# Sequence changes in a minibinder against a gammaproteobacterial immunity protein

Target, an immunity protein from Gammaproteobacteria (possibly a single domain): MANMKEVIQNETLEDVLTVFALTSDYKQLDRLYTYSNFDVISSGELFAKYNELFHKGILEDKNGTVVKGTNWVAPKFVTDKKYGF

Starting minibinder, 84 residues: MSLKELIPTLEKFIKENEGKSPKEVGRENLHNPDFVELFMQVRDVLSRSPRFVSPEDSEIVMQFLKYSKQHHKFKKEEEAELNQ

Modelled complex:
């Protein structure tokens, strides 16, 4: 399995969250960006983009669990299997 | 602490800095440990309840985070100058 740090360094915040918010809670995502790109944390970009994805219907909350929303589409790095997943 | 409980503190901070740009606030608080503590409280609260933030509360949080963006930028500049 590819190192998530590599994915975070090479892919947009939106694409990272589209995939990894399905398996990582916000605290885990905050921690990952703290170590890789703290500007995302200090600027509020993580919080803003996370909520934007729910607003756009890309992510949905189903009984306290984050699931694929009706507008969810796999990012290119997933369909290309850039990191082997 | 819940986000609901933190919002009055954020509103107070924003009101106290009314009329100042985020750059001015970030600079003025460069060495203020209370600012750093408030920022860490925001991170902690959002980590527990990121999906239950009303549009009104989200605007307050994002305004505060405009300050923290500038604060962090000045901290990086200070660290770079010290390493010259």

The site is largely helical. It includes an aromatic patch (target Tyr26, Phe47 and Tyr50), a run of small residues (target Ser42, Ser43 and Gly44) and scattered acids (target Asp30, Asp39 and Asp61). The binder meets it mainly with helices 3 and 4.

All structures and effects of sequence changes described here come from computational prediction, not measurement. Each mutant is built from and compared with the reference, the best design up to that point.

## 1. Val61Lys

Binder Val61, in helix 4, rests against target Phe47. The mutant ranks lower. Lysine makes no lasting target contact, and binder Phe52 replaces Val53 against the ring. A charged side chain is probably a poor partner for this aromatic surface.

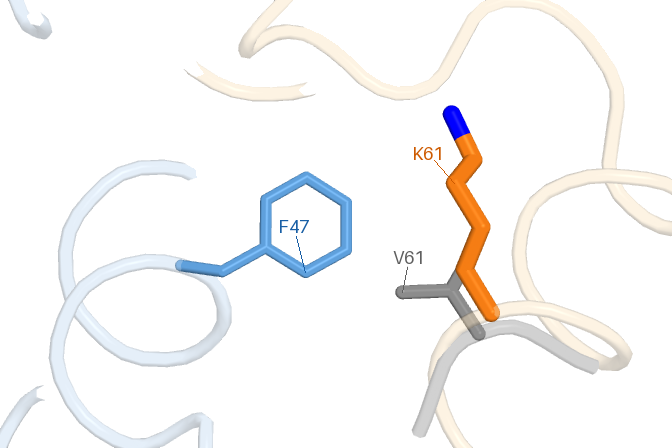
Val61Lys beside target Phe47, with the old side chain gray, the new one orange and the target residue blue. Here and below, any dashes link polar atoms that lie close in one sampled model; the description keeps to bonds found in a majority of the models.

## 2. Arg51Glu + Lys76Arg

Binder Arg51, in helix 3, lies against target Tyr50, Phe54 and Val66, pairs with Asp61 and hydrogen-bonds to the Gly64 backbone. Binder Lys76, in helix 4, pairs with target Asp39. Predicted binding is much weaker. Arg76 keeps its salt bridge, whereas Glu51 holds no contact. The likelier cause is position 51, where a shorter, acidic residue now faces a target acid.

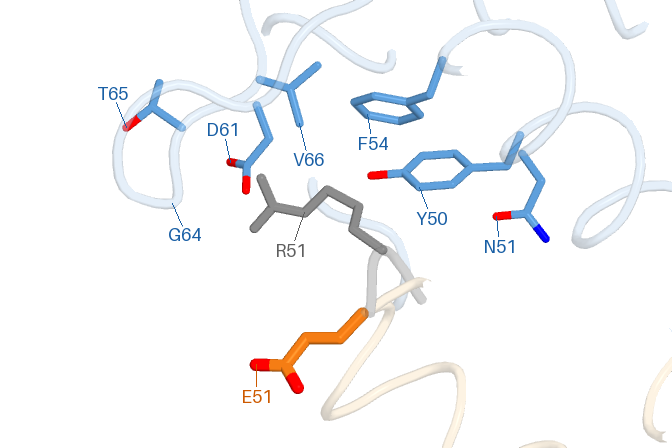
Arg51Glu with target Tyr50, Phe54, Asp61, Gly64 and Val66.

## 3. Ser68Val

In helix 4, binder Ser68 hydrogen-bonds to the backbone of target Ser42. Valine comes out behind in the prediction. It only grazes target residues 42 to 44, and several contacts elsewhere rearrange. The missing hydroxyl and added branching may both contribute.

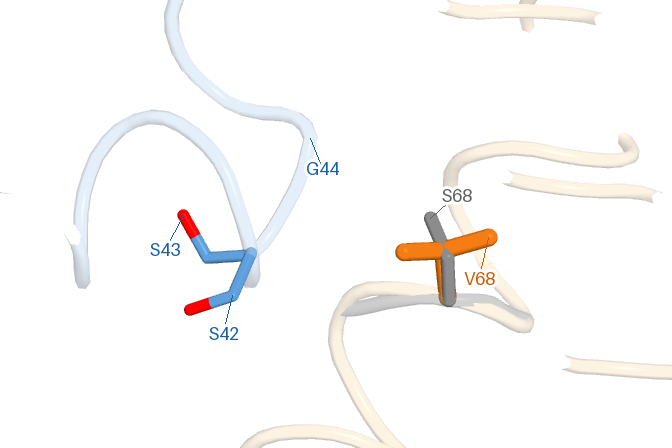
Ser68Val near target Ser42, Ser43 and Gly44, with the old binder overlaid on the new pose.

## 4. Leu65Gln

Binder Leu65, also in helix 4, covers target Gly44. The mutant ranks far lower. Glutamine reaches both Gly44 and Phe47 on the target, while binder Met62 loses touch with Gly44. Burying a polar amide here probably costs more than the added contact returns.

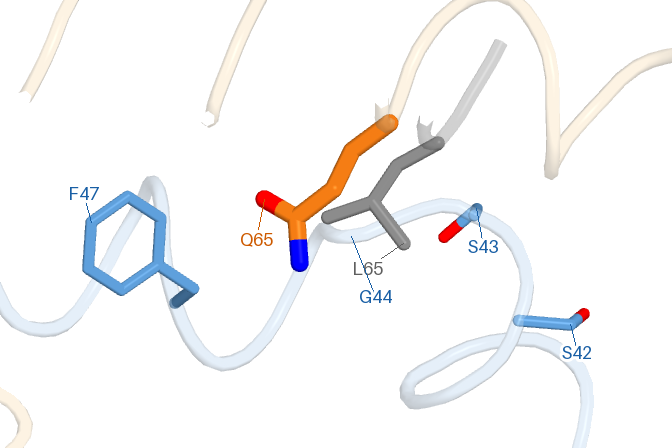
Leu65Gln with target Ser42, Ser43, Gly44 and Phe47.

## 5. Phe39Tyr + His72Val

Binder Phe39 (helix 3) and His72 (helix 4) both touch target Phe38 and Ser42, and the histidine hydrogen-bonds to target Asp39. This pair falls far behind in the prediction. The binder cannot be placed reliably, so contacts cannot show whether the added hydroxyl or the lost histidine matters more.

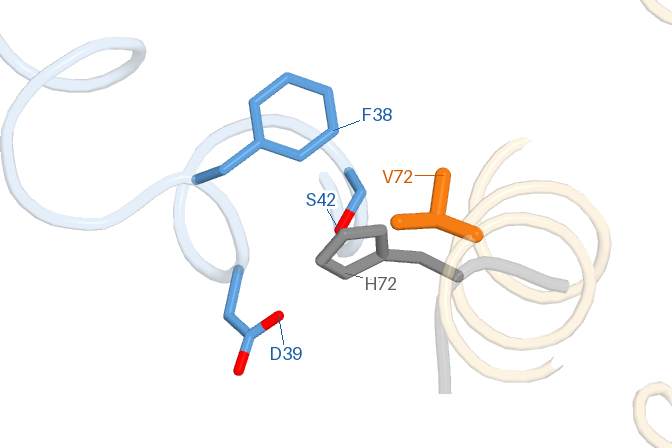
His72Val with target Phe38, Asp39 and Ser42.

## 6. Val61Arg + Ser68Tyr

Binder Val61 contacts target Phe47, and binder Ser68 bonds to the target Ser42 backbone. Predicted binding weakens sharply, and the pose is uncertain. Charge at 61 and bulk at 68 are both plausible causes, in line with mutants 1 and 3.

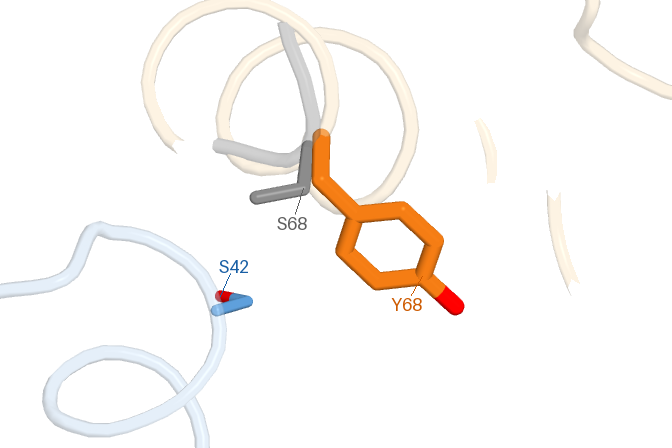
Ser68Tyr beside target Ser42, with the mutant overlaid on the earlier design's pose.

## 7. Val61Ile

This change adds one carbon to binder Val61, which sits on target Phe47. The mutant ranks higher and becomes the reference. Isoleucine keeps the same partner and, unlike lysine or arginine, stays nonpolar. It probably fills the space beside the ring more completely.

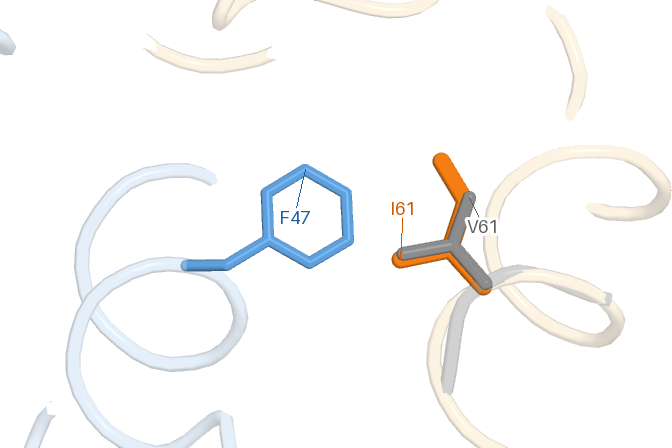
Val61Ile beside target Phe47.

## 8. Phe52Asp + His72Ser

Binder Phe52, at the end of helix 3, has no consistent target contact, while His72 leans on target Phe38 and Ser42. The pair comes out ahead in the prediction, and both changes carry forward. Asp52 finds no steady partner, Ser72 only brushes the histidine's former neighbors, and binder Phe39 loses a contact with target Ile41. These contacts do not explain the gain.

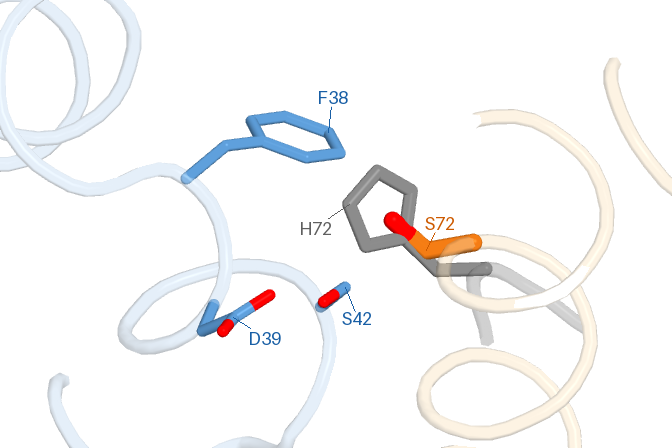
His72Ser with target Phe38, Asp39 and Ser42.

## 9. Leu46Met + Met62Arg

Binder Leu46, in helix 3, touches target Tyr26 and Phe47. Binder Met62, in helix 4, spans target Gly44, Phe47 and Ala48. The mutant ranks far below the reference. Met46 retains both aromatic partners, but Arg62 only skims target Ala48. Lost nonpolar packing at 62 is the likelier cause.

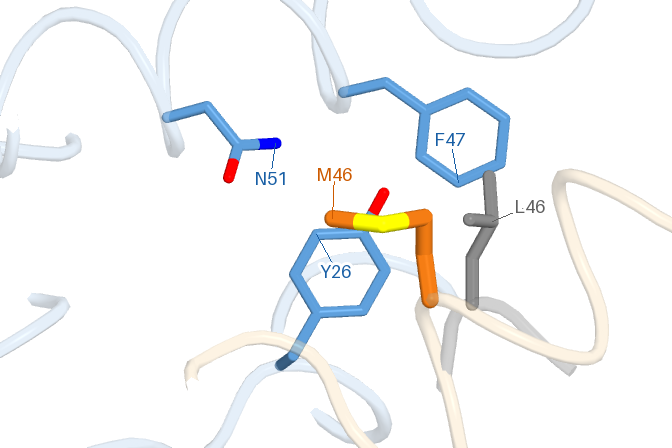
Leu46Met with target Tyr26, Phe47 and Asn51.

## 10. Arg43Leu + Lys76Val

Binder Arg43, in helix 3, forms a salt bridge with target Asp30, hydrogen-bonds to Thr34 and rests on Ile41. Binder Lys76 pairs with target Asp39. Predicted binding is far weaker. The pose moves, bringing Leu43 against target Tyr26, Lys27 and Asp30, and Val76 against target Tyr35. The two lost salt bridges may help hold the helices in register.

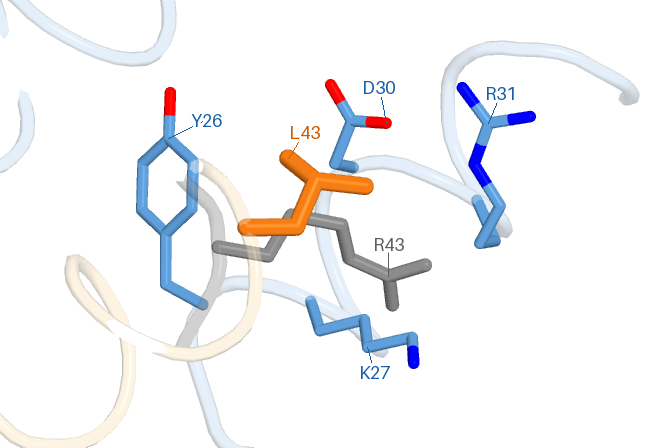
Arg43Leu near target Tyr26, Lys27, Asp30 and Arg31, with the old binder overlaid on the new pose.

## 11. Val53Trp + Ser72Thr

Binder Val53, in the loop between helices 3 and 4, touches target Phe47, while Ser72 lightly meets target Phe38 and Ser42. The mutant ranks much lower and has no dependable pose. Tryptophan may be too large for this spot, but neither change is tested alone.

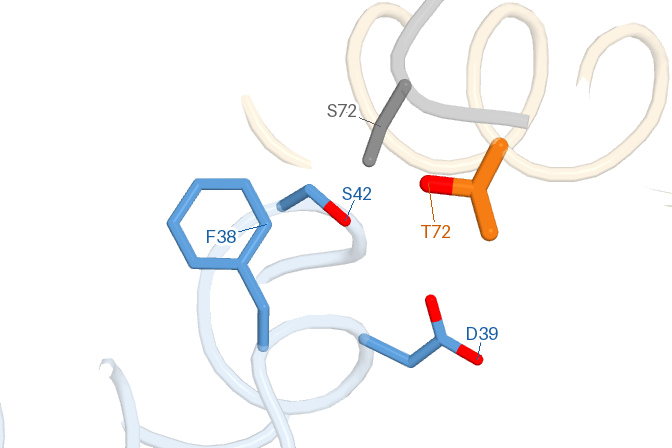
Ser72Thr near target Phe38, Asp39 and Ser42, with the mutant overlaid on the earlier design's pose.

## 12. Leu46Phe + Ser47Leu

In helix 3, binder Leu46 contacts target Tyr26 and Phe47, and Ser47 contacts target Lys27. The prediction puts this pair far behind. Phe46 keeps the same partners, and Leu47 spreads across target Tyr26, Lys27 and Asp30. However, binder Phe39 leaves target Phe38, and binder Lys69 loses its backbone hydrogen bond with target Ser42. The added bulk may disturb how both helices sit.

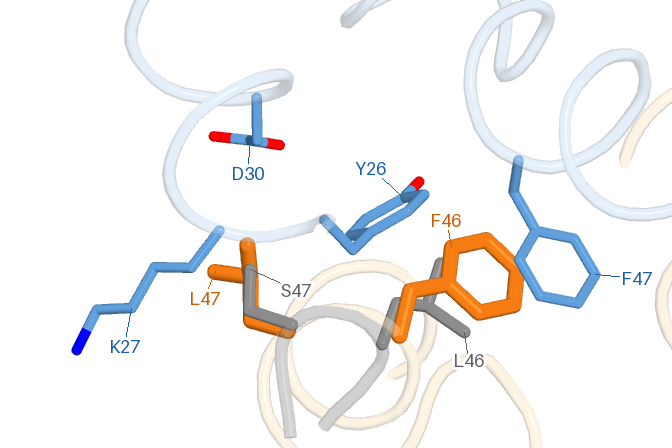
Leu46Phe + Ser47Leu with target Tyr26, Lys27, Asp30 and Phe47.

## 13. Arg43Phe + Leu65His

Binder Arg43 engages target Asp30, Thr34 and Ile41, and Leu65 covers target Gly44. Replacing both greatly weakens predicted binding. Phe43 touches target Asp30 but cannot form arginine's salt bridge or hydrogen bond. His65 brings a polar ring onto target Ser43 and Gly44. Either could be costly, as mutants 10 and 4 suggest.

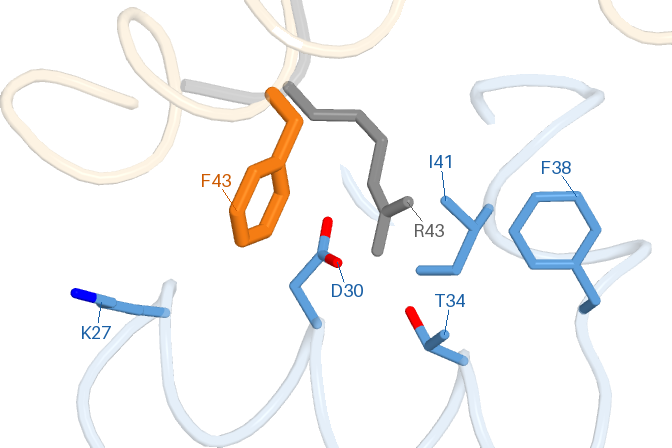
Arg43Phe with target Lys27, Asp30, Thr34, Phe38 and Ile41.

## 14. Ser72His

Binder Ser72, in faint contact with target Phe38 and Ser42, returns to histidine. The mutant ranks about level, so the reference keeps serine. Histidine again rests on both residues and hydrogen-bonds to target Asp39, apparently with little net benefit. This points to Phe52Asp as the source of the gain in mutant 8.

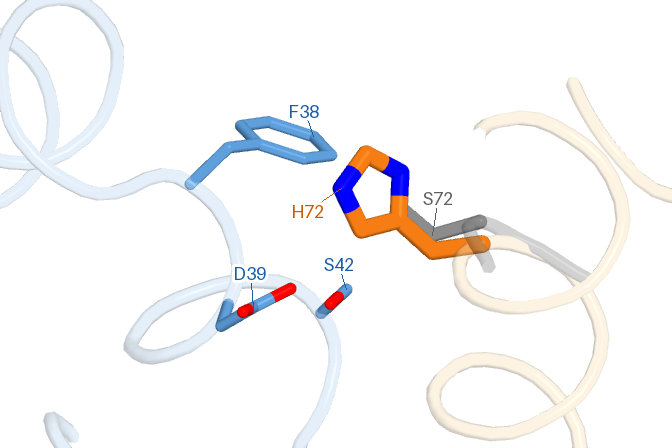
Ser72His with target Phe38, Asp39 and Ser42.

## 15. Pro50Ala + Leu65Phe

Binder Pro50, in helix 3, touches target Tyr26 and Tyr50 and makes a backbone hydrogen bond to Asn51. Binder Leu65 sits over target Gly44. Predicted binding is stronger, and this mutant becomes the reference.

Ala50 keeps proline's contacts and adds target Phe47, while Phe65 covers target Ser43, Gly44 and Phe47. The backbone of binder Val53 gains hydrogen bonds to target Asn51 and His55. A flat ring may suit the surface left open by glycine, and alanine may let the nearby loop settle, but their contributions cannot be separated.

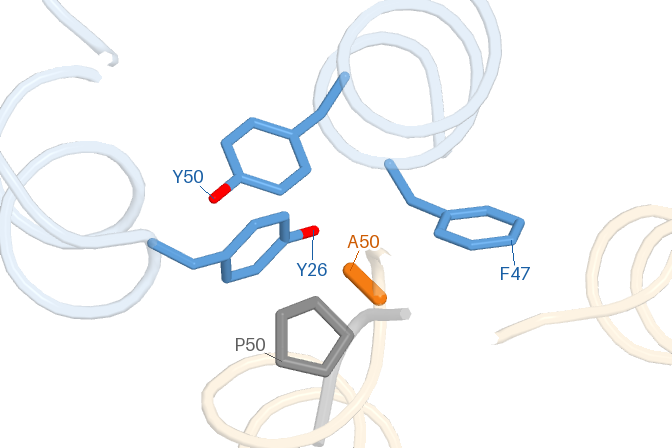
Pro50Ala with target Tyr26, Phe47 and Tyr50.

## 16. Ser47Leu + Ser58Glu

Binder Ser47 meets target Lys27, and binder Ser58, in helix 4, meets target Phe47. The mutant ranks lower. Leu47 adds target Tyr26 and Asp30, and Glu58 adds target Asn51, but the backbone hydrogen bonds from binder Ala50 and Val53 disappear. The larger side chains may push that segment out of position.

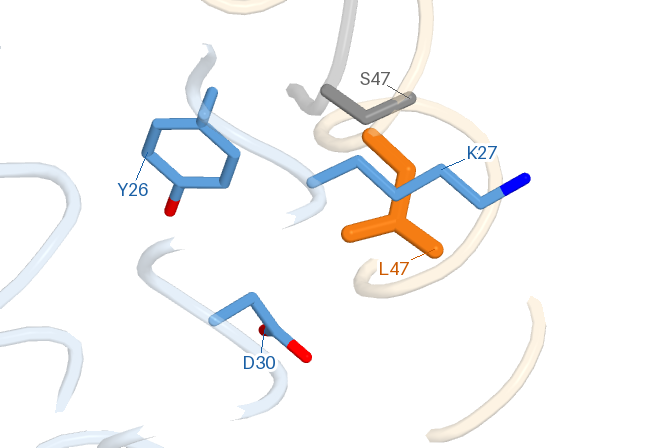
Ser47Leu with target Tyr26, Lys27 and Asp30.

## 17. Arg51Lys

Binder Arg51 pairs with target Asp61 and contacts Tyr50, Phe54, Gly64 and Val66. Predicted binding is essentially unchanged, and arginine stays. Lysine touches only target Phe54 and Asp61. Taken with mutant 2, this suggests that a long, positive side chain matters more than arginine's particular bonds.

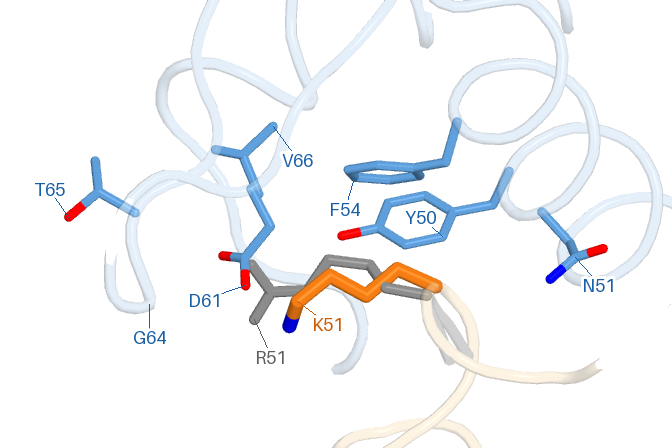
Arg51Lys with target Tyr50, Phe54, Asp61, Gly64 and Val66.

## 18. Leu46Met

Binder Leu46 lies against target Tyr26 and Phe47. Methionine roughly ties with it in the prediction and is not carried forward. Both contacts persist, probably because methionine is nonpolar and similar in size. This supports Met62Arg as the main problem in mutant 9.

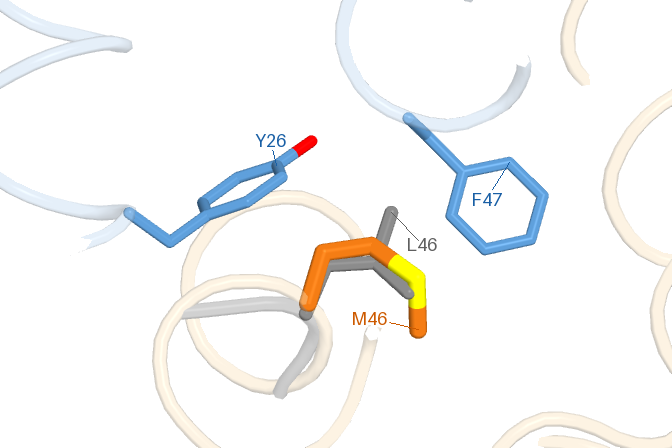
Leu46Met with target Tyr26 and Phe47.

## The resulting design

The best design is mutant 15: MSLKELIPTLEKFIKENEGKSPKEVGRENLHNPDFVELFMQVRDVLSRSARDVSPEDSEIIMQFFKYSKQHSKFKKEEEAELNQ

It carries Pro50Ala + Phe52Asp + Val61Ile + Leu65Phe + His72Ser, ranks far above the start and has a confidently predicted interface.

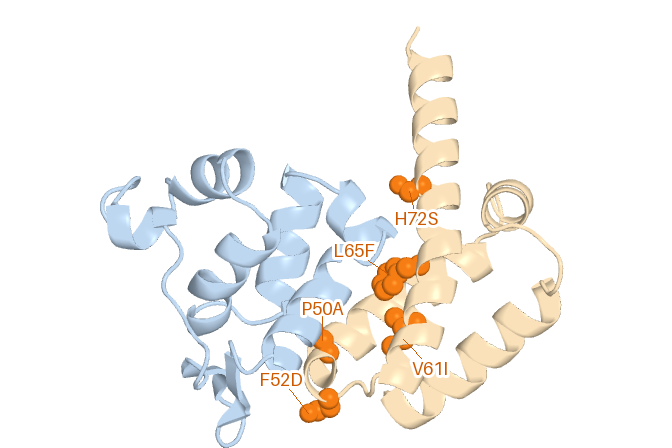
The whole final complex, with the target pale blue, the binder pale orange and side chains that differ from the start as orange spheres.

## What this target wants from a binder

The predictions favor nonpolar packing around target Phe47 and Gly44. The binder supplies it with leucine or methionine at 46, valine at 53, isoleucine at 61, methionine at 62, and Ala50 together with Phe65.

Around that core, they favor positive binder residues facing target acids: Arg43 opposite Asp30, arginine or lysine at 51 opposite Asp61, and probably Lys76 opposite Asp39. Binder Phe39 rests on target Phe38, while Ser68 and the Lys69 backbone bond to the target Ser42 backbone. Binder position 72 accepts serine or histidine. Binder Asp52 appears helpful for reasons the contacts leave open, despite lying near target Asp61.

The predictions disfavor lysine at binder position 61, glutamine at 65 and valine at 68. Paired changes also argue, less directly, against arginine at 62, an acid at 51, losing the charge at 43, added bulk at 46, 47 or 53, and Tyr39 combined with Val72. Touching more of the target does not by itself raise a design's rank, so each side chain should match the local polarity and leave the backbone hydrogen bonds intact.